# Mutating a minibinder against a DUF6318 protein

The target was the DUF6318 domain-containing protein of Oryzihumus leptocrescens: MPAAARAHTPAGAEAFARYFFAQFNASLQQAKPDLLGGLASDACKSCQAFIDTAVEYRTNGQHYSGEPFTVATVGAIDQQGNDETRVLVSGVQHPGAVVDASGKIVQQTKYQKGQFSVHLKWINGAWVAEELKVVK

The starting minibinder had 76 residues: MSSQPFNLFKLVMLAGNADPSQRREIRRALEDNDYEELRRIYFEVQGGDEEDFEEFLEDVKEYPEDFEEFLEFLER

Folding the sequences together gives this model.
Amino acid sequence: MPAAARAHTPAGAEAFARYFFAQFNASLQQAKPDLLGGLASDACKSCQAFIDTAVEYRTNGQHYSGEPFTVATVGAIDQQGNDETRVLVSGVQHPGAVVDASGKIVQQTKYQKGQFSVHLKWINGAWVAEELKVVK
Amino acid sequence: MSSQPFNLFKLVMLAGNADPSQRREIRRALEDNDYEELRRIYFEVQGGDEEDFEEFLEDVKEYPEDFEEFLEFLER
């Protein structure tokens, strides 16, 4: 994790959100749910759904081909004291595919612009993802 | 096996953020082709705007069985 993502500041929350999506991508590309699970609380149901997706990929010998989501912008948009921040993340879901161990395409994804709100809490000296929501 | 393009983020996020009661309402709305009810639940659970819902609805109308199967997967 980059040092910037460890800062207890709005800028640190923004850096953490970028890192979160980098690990999100890696978890699906490598079928390694722990890459994302280490950044999310049990309360983050959408995070857990993506973790479960990576578990399914691992179980079936599947992985995501290409980069699932490229972050374009991040910006902290709401704070509840120093320990809670919402970060607005915009970016692009690229057209891609889920492939099995033989390279056969088992699922395709489409191009889509996306804007998400990431709710972050500062717990035990680190940012943790608490909720993901679609904004637009 | 589904080979159809789908919205990975929005499908997974909707299914994850919906509680068991909301998932049942979604399934019933799909069974009844009650897209007004589906719209209400979508905004309650997912957020987003009208354009976002219309894109989601196109996917759902095109591949309703794939969406139901994914909801059942998350209930395991």

The target's site combined a hydrophobic patch (Phe24, Phe50, Phe69, Phe116), a strand from Leu132 to Lys136, and a polar stretch from Gln107 to Gln112. The binder's first helix lay against the patch.

All structures and effects described here came from computation rather than experiment. Each round mutated the best binder so far, called the parent sequence.

## Round 1

A variant changing proline 5 to lysine, methionine 13 to leucine and glycine 47 to alanine was predicted to associate less readily than the parent sequence. Binder Met13 had bridged target Phe50, Phe116 and Leu132 to Val134. Branched leucine may have fitted differently, but no reliable pose emerged and no mutation was isolated.

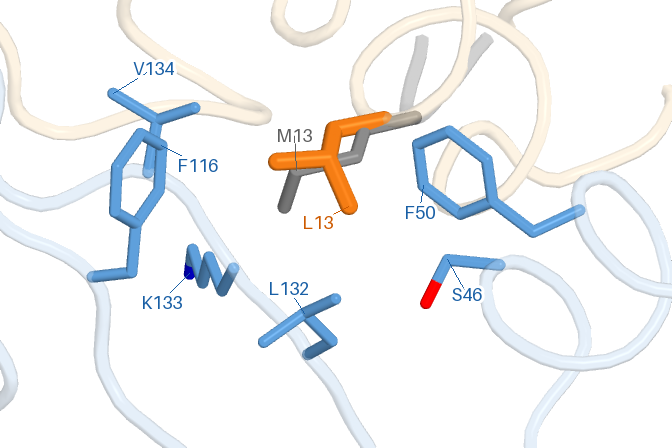
Methionine 13 (old, gray) to leucine (new, orange), with target residues including Phe50 and Phe116 in blue. Throughout, dashed lines are the polar contacts of just the one model drawn; some don't hold up in repeat predictions, and the text doesn't count them.

## Round 2

Introduced into the parent sequence, aspartate 59 to glycine produced a loss in predicted binding. The pose became uncertain. Glycine removed the carboxylate that had paired with target Lys110 and may also have loosened the fourth helix.

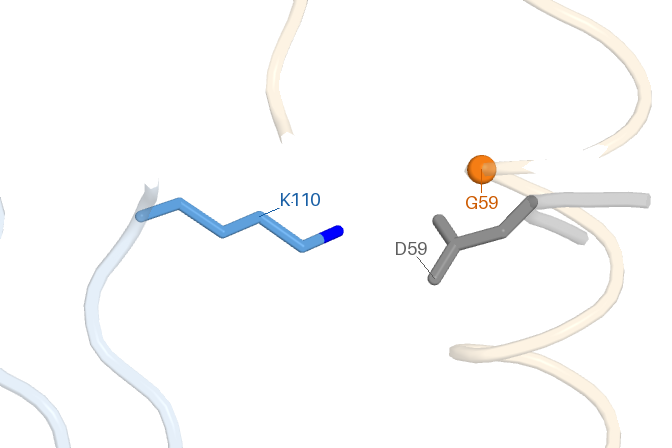
Aspartate 59 to glycine, beside target Lys110.

## Round 3

Changing phenylalanine 9 to tyrosine, lysine 10 to proline and glycine 16 to glutamate seemed to strongly disfavor modelled complex formation. No dependable structure resulted. Tyrosine plausibly pushed a hydroxyl among the target's phenylalanines, while proline could have broken the helix where binder Lys10 had met target Gln112 and Val134.

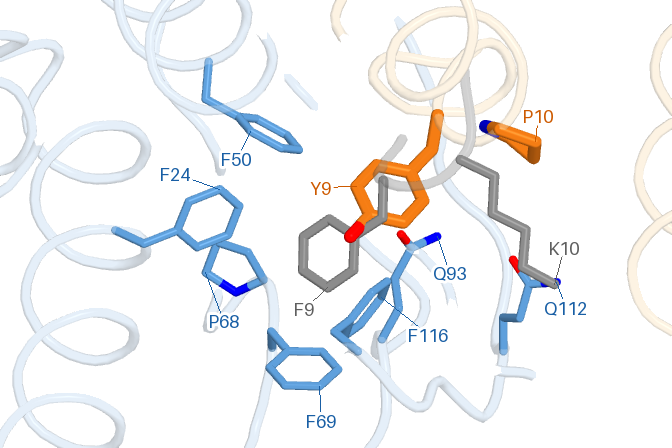
Phenylalanine 9 to tyrosine and lysine 10 to proline, overlaid on the earlier pose near target Phe50 and Gln112.

## Round 4

Methionine 13 to isoleucine was about equivalent to the parent sequence in predicted binding and was not kept. Isoleucine, also hydrophobic, touched the same target residues, including Phe50, Phe116 and Val134.

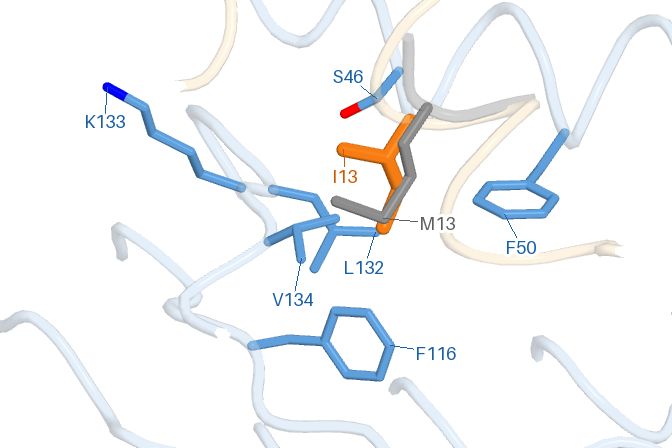
Methionine 13 to isoleucine, among target Phe50, Phe116 and Val134.

## Round 5

With phenylalanine 6 to histidine and aspartate 59 to alanine, the binder was expected to associate less readily. It could not be placed reliably. Alanine could not form the salt bridge to target Lys110, and histidine may have altered packing against target Thr109.

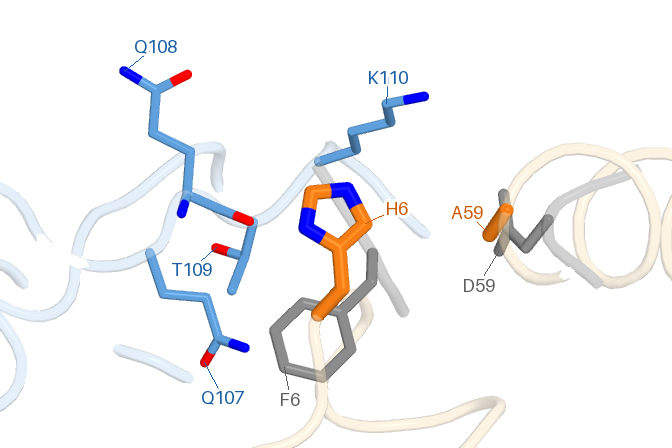
Phenylalanine 6 to histidine and aspartate 59 to alanine, near target Thr109 and Lys110.

## Round 6

Together, phenylalanine 9 to isoleucine and glycine 47 to aspartate produced a large gain in predicted binding, giving a new parent sequence. Binder Ile9 retained the aromatic patch and added a hydrogen bond from its backbone to target Gln93. Where glycine had only grazed target Val134, binder Asp47 paired with it backbone to backbone, touched target Val135 and formed a salt bridge with target Lys133. Either mutation could have driven the gain.

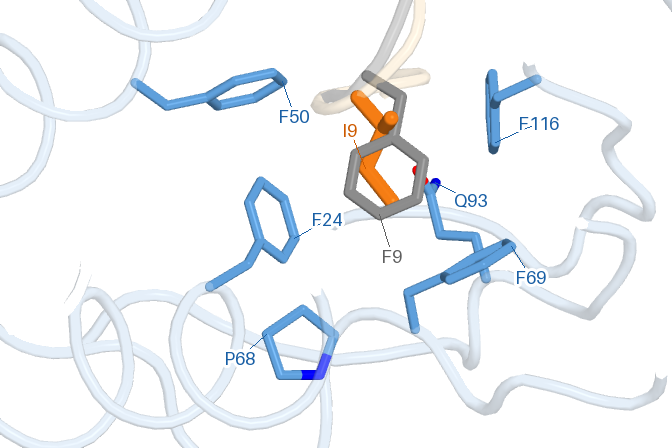
Phenylalanine 9 to isoleucine, among target Phe24, Phe50, Phe69 and Gln93.

## Round 7

Glycine 48 to valine with phenylalanine 73 to leucine appeared to strongly disfavor the computed complex, leaving its geometry unresolved. Binder Gly48 had paired with the backbone of target Val134, perhaps in a conformation difficult for valine. Leucine also offered less surface where binder Phe73 had met target Asp52 and Glu56.

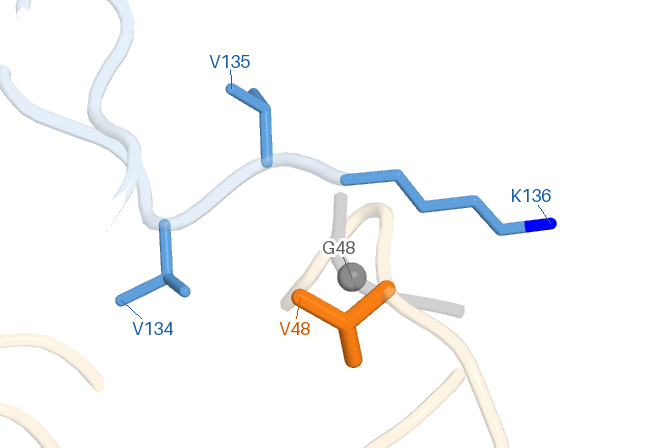
Glycine 48 to valine, beside target Val134, Val135 and Lys136.

## Round 8

Glutamine 46 to glutamate made predicted binding much stronger and was carried forward. Both residues touched target Val134 and hydrogen-bonded to its backbone, but neighboring binder Asp47 now also paired with the backbone of target Lys136. The added negative charge probably suited this lysine-bearing strand.

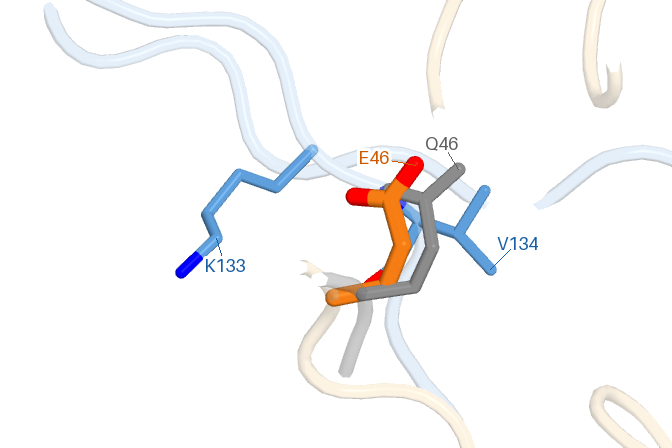
Glutamine 46 to glutamate, beside target Lys133 and Val134.

## Round 9

The variant with serine 2 to asparagine and leucine 8 to proline was predicted to associate less readily. Binder Asn2 only brushed target Glu56. Binder Leu8 had rested against target Lys110, whereas proline scarcely reached target Gln93, which lost its hydrogen bond to the backbone of binder Asn7. Proline may have distorted the loop.

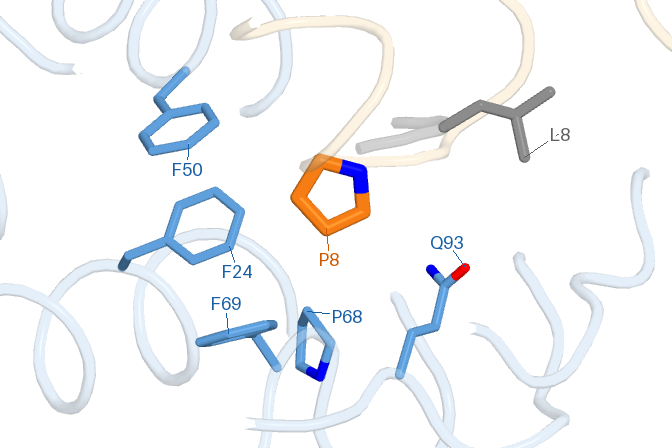
Leucine 8 to proline near target Phe69 and Gln93, with the old binder overlaid on the new pose.

## Round 10

Introducing leucine 8 to proline, aspartate 59 to alanine and aspartate 66 to leucine produced a large loss in computed binding. No trustworthy pose remained. Losing the bonds from binder Asp59 to target Lys110 and Gln112 may have compounded proline's effect; binder Asp66 had hardly touched the target.

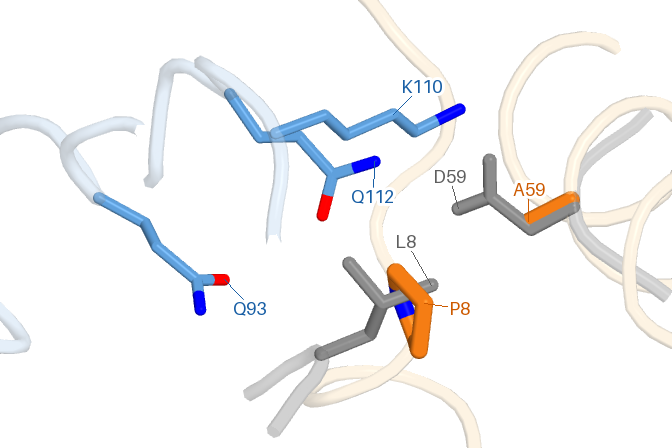
Leucine 8 to proline and aspartate 59 to alanine, overlaid on the earlier pose near target Gln93, Lys110 and Gln112.

## Round 11

Relative to the parent sequence, glycine 16 to alanine seemed to disfavor modelled complex formation. Alanine settled against target Ser46, which glycine had only skimmed. However, binder Asn17 lost its bond to that serine's backbone and binder Val12 left target Ala49, suggesting that the methyl group nudged the helix.

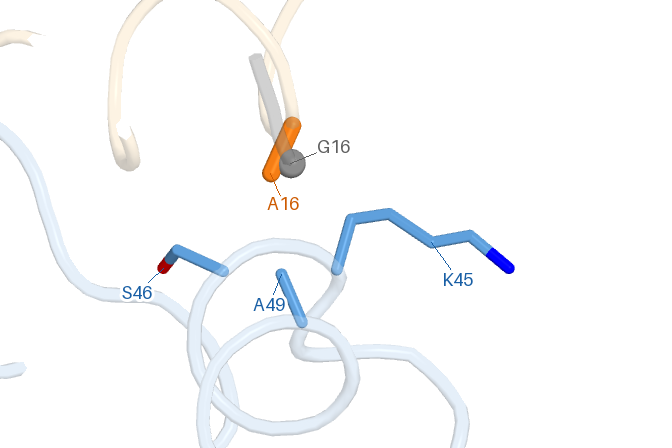
Glycine 16 to alanine, beside target Lys45, Ser46 and Ala49.

## Round 12

Methionine 13 to isoleucine, tested in the current parent sequence, again gave roughly equivalent predicted binding and was set aside. Its own contacts were preserved, while binder Asn7 gained target Tyr64 and binder Ile9 lost target Phe116.

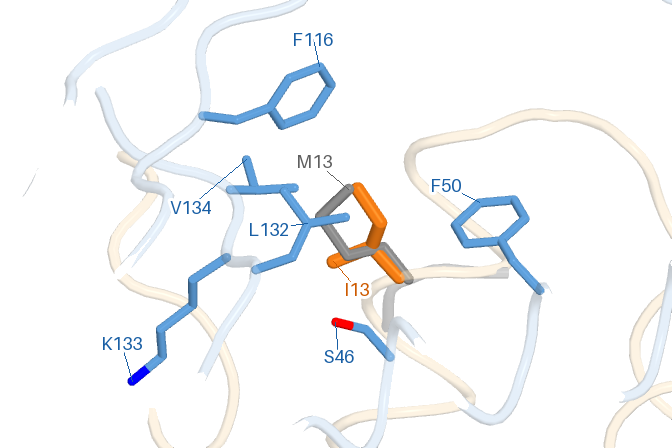
Methionine 13 to isoleucine, among target Ser46, Phe50 and Leu132.

## Round 13

A variant combining methionine 13 to isoleucine, glycine 16 to alanine and aspartate 52 to serine was predicted to associate more readily and became the parent sequence. Binder Ile13 kept methionine's partners, and binder Ala16 met target Ser46, which lost its bonds to binder Asn17. Binder residue 52 shifted from target Val134 to Lys136, and the backbone of binder Pro5 gained a hydrogen bond to target Gln107.

Alone, the first mutation had been neutral and the second unfavorable. The benefit therefore presumably came from serine or from the combination, but serine was never tested separately.

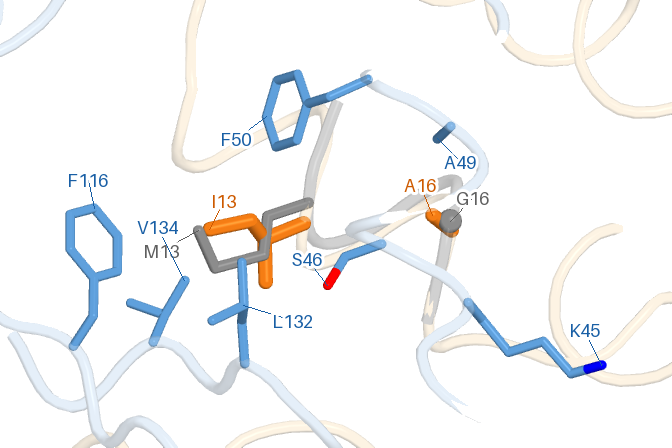
Methionine 13 to isoleucine and glycine 16 to alanine, near target Ser46, Phe50 and Phe116.

## Round 14

Asparagine 17 to aspartate produced a large loss in predicted binding. Asparagine had hydrogen-bonded to the backbone of target Leu132, probably as a donor, a role that a carboxylate cannot fill. Aspartate made only glancing contact, and binder Asp47 lost its salt bridge to target Lys133.

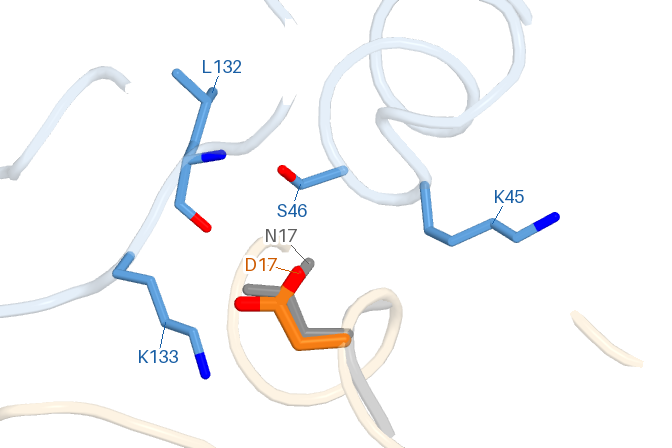
Asparagine 17 to aspartate, beside target Ser46, Leu132 and Lys133.

## Round 15

Leucine 8 to proline, now alone, was predicted to strongly disfavor complex formation. Leucine's contact, by then with target Gln112, faded, and binder Pro5 lost target Thr53, Glu56 and Gln107. Binder Phe6 gained target Leu28 and Tyr64, suggesting that proline's constrained backbone rearranged the loop at a net cost.

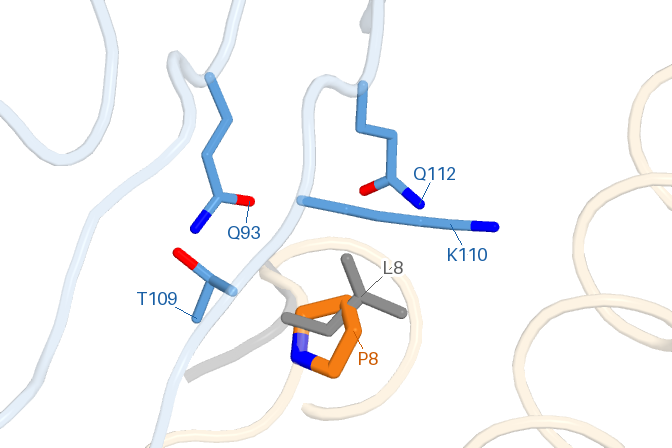
Leucine 8 to proline, near target Gln93 and Gln112.

## Round 16

With asparagine 7 to proline, leucine 8 to aspartate and glutamate 36 to aspartate, computed binding was much weaker. Binder Pro7 preserved asparagine's packing but lost its hydrogen bonds to target Gln107 and Thr109, consistent with proline's lack of donors. Binder Asp8 bonded to target Gln112 as binder Glu55 ceased to. Binder residue 36 stayed outside the interface.

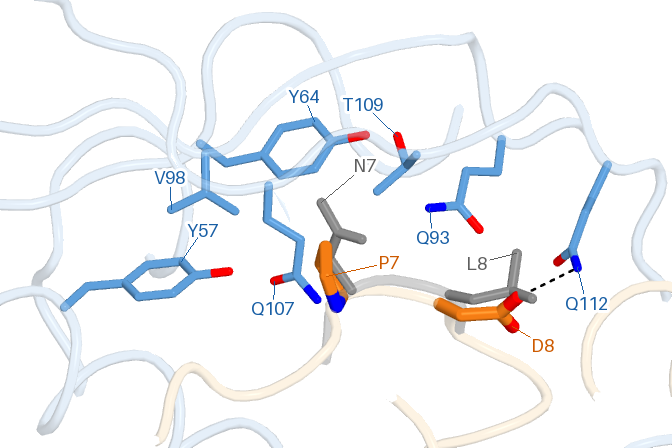
Asparagine 7 to proline and leucine 8 to aspartate, near target Gln107, Thr109 and Gln112.

## Round 17

The variant with phenylalanine 6 to arginine, leucine 8 to histidine and glutamate 62 to arginine was expected to associate far less readily. Binder Arg6 exchanged packing against target Thr109 for a salt bridge with target Glu56. This apparently could not offset histidine's faint contact with target Gln112, the lost contacts of binder Pro5, and the broken salt bridge between binder residue 62 and target Lys110.

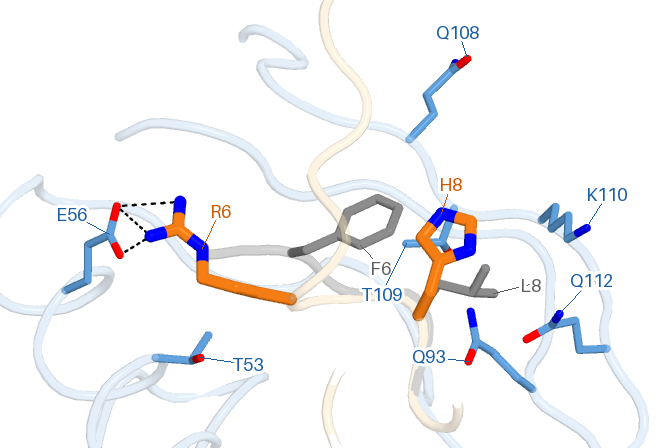
Leucine 8 to histidine and phenylalanine 6 to arginine, near target Glu56, Thr109 and Gln112.

## The final design and the target's preferences

The best design, from round 13, had this sequence: MSSQPFNLIKLVILAANADPSQRREIRRALEDNDYEELRRIYFEVEDGDEESFEEFLEDVKEYPEDFEEFLEFLER

It carried Ile9, Ile13, Ala16, Glu46, Asp47 and Ser52, and its predicted binding far exceeded that of the starting binder.

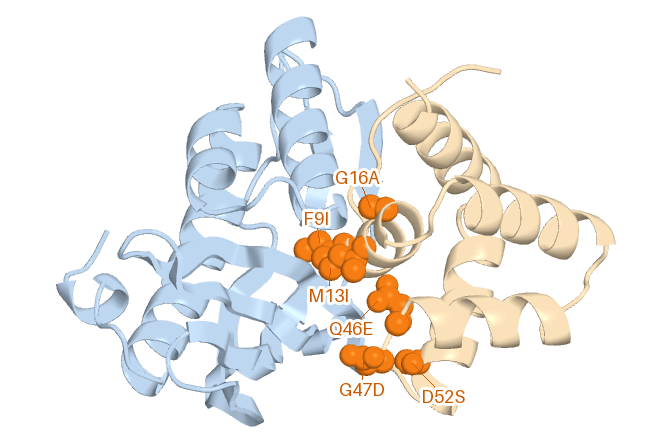
The final complex, with the target pale blue, the binder pale orange and mutated side chains as orange spheres.

The predictions favored hydrophobic side chains against the target's aromatic patch: isoleucine at binder position 9, and methionine or isoleucine at 13. Along the target strand from Lys133 to Lys136, they favored an acidic binder loop, Glu46 and Asp47 followed by Gly48, that combined charge pairing with backbone hydrogen bonds. Negative charge did not suit binder position 17, where neutral asparagine was preferred. Binder Ala16 was favored only alongside Ile13 and Ser52.

At the polar stretch, the favored designs kept binder Asn7 for hydrogen bonding, Leu8 for packing, and acidic Asp59 and Glu62 opposite target Lys110. Single mutations argued against proline at binder position 8, aspartate at 17 and glycine at 59. Combined mutations argued, less conclusively, against proline at 7 or 10, valine at 48 and positive charge at 62.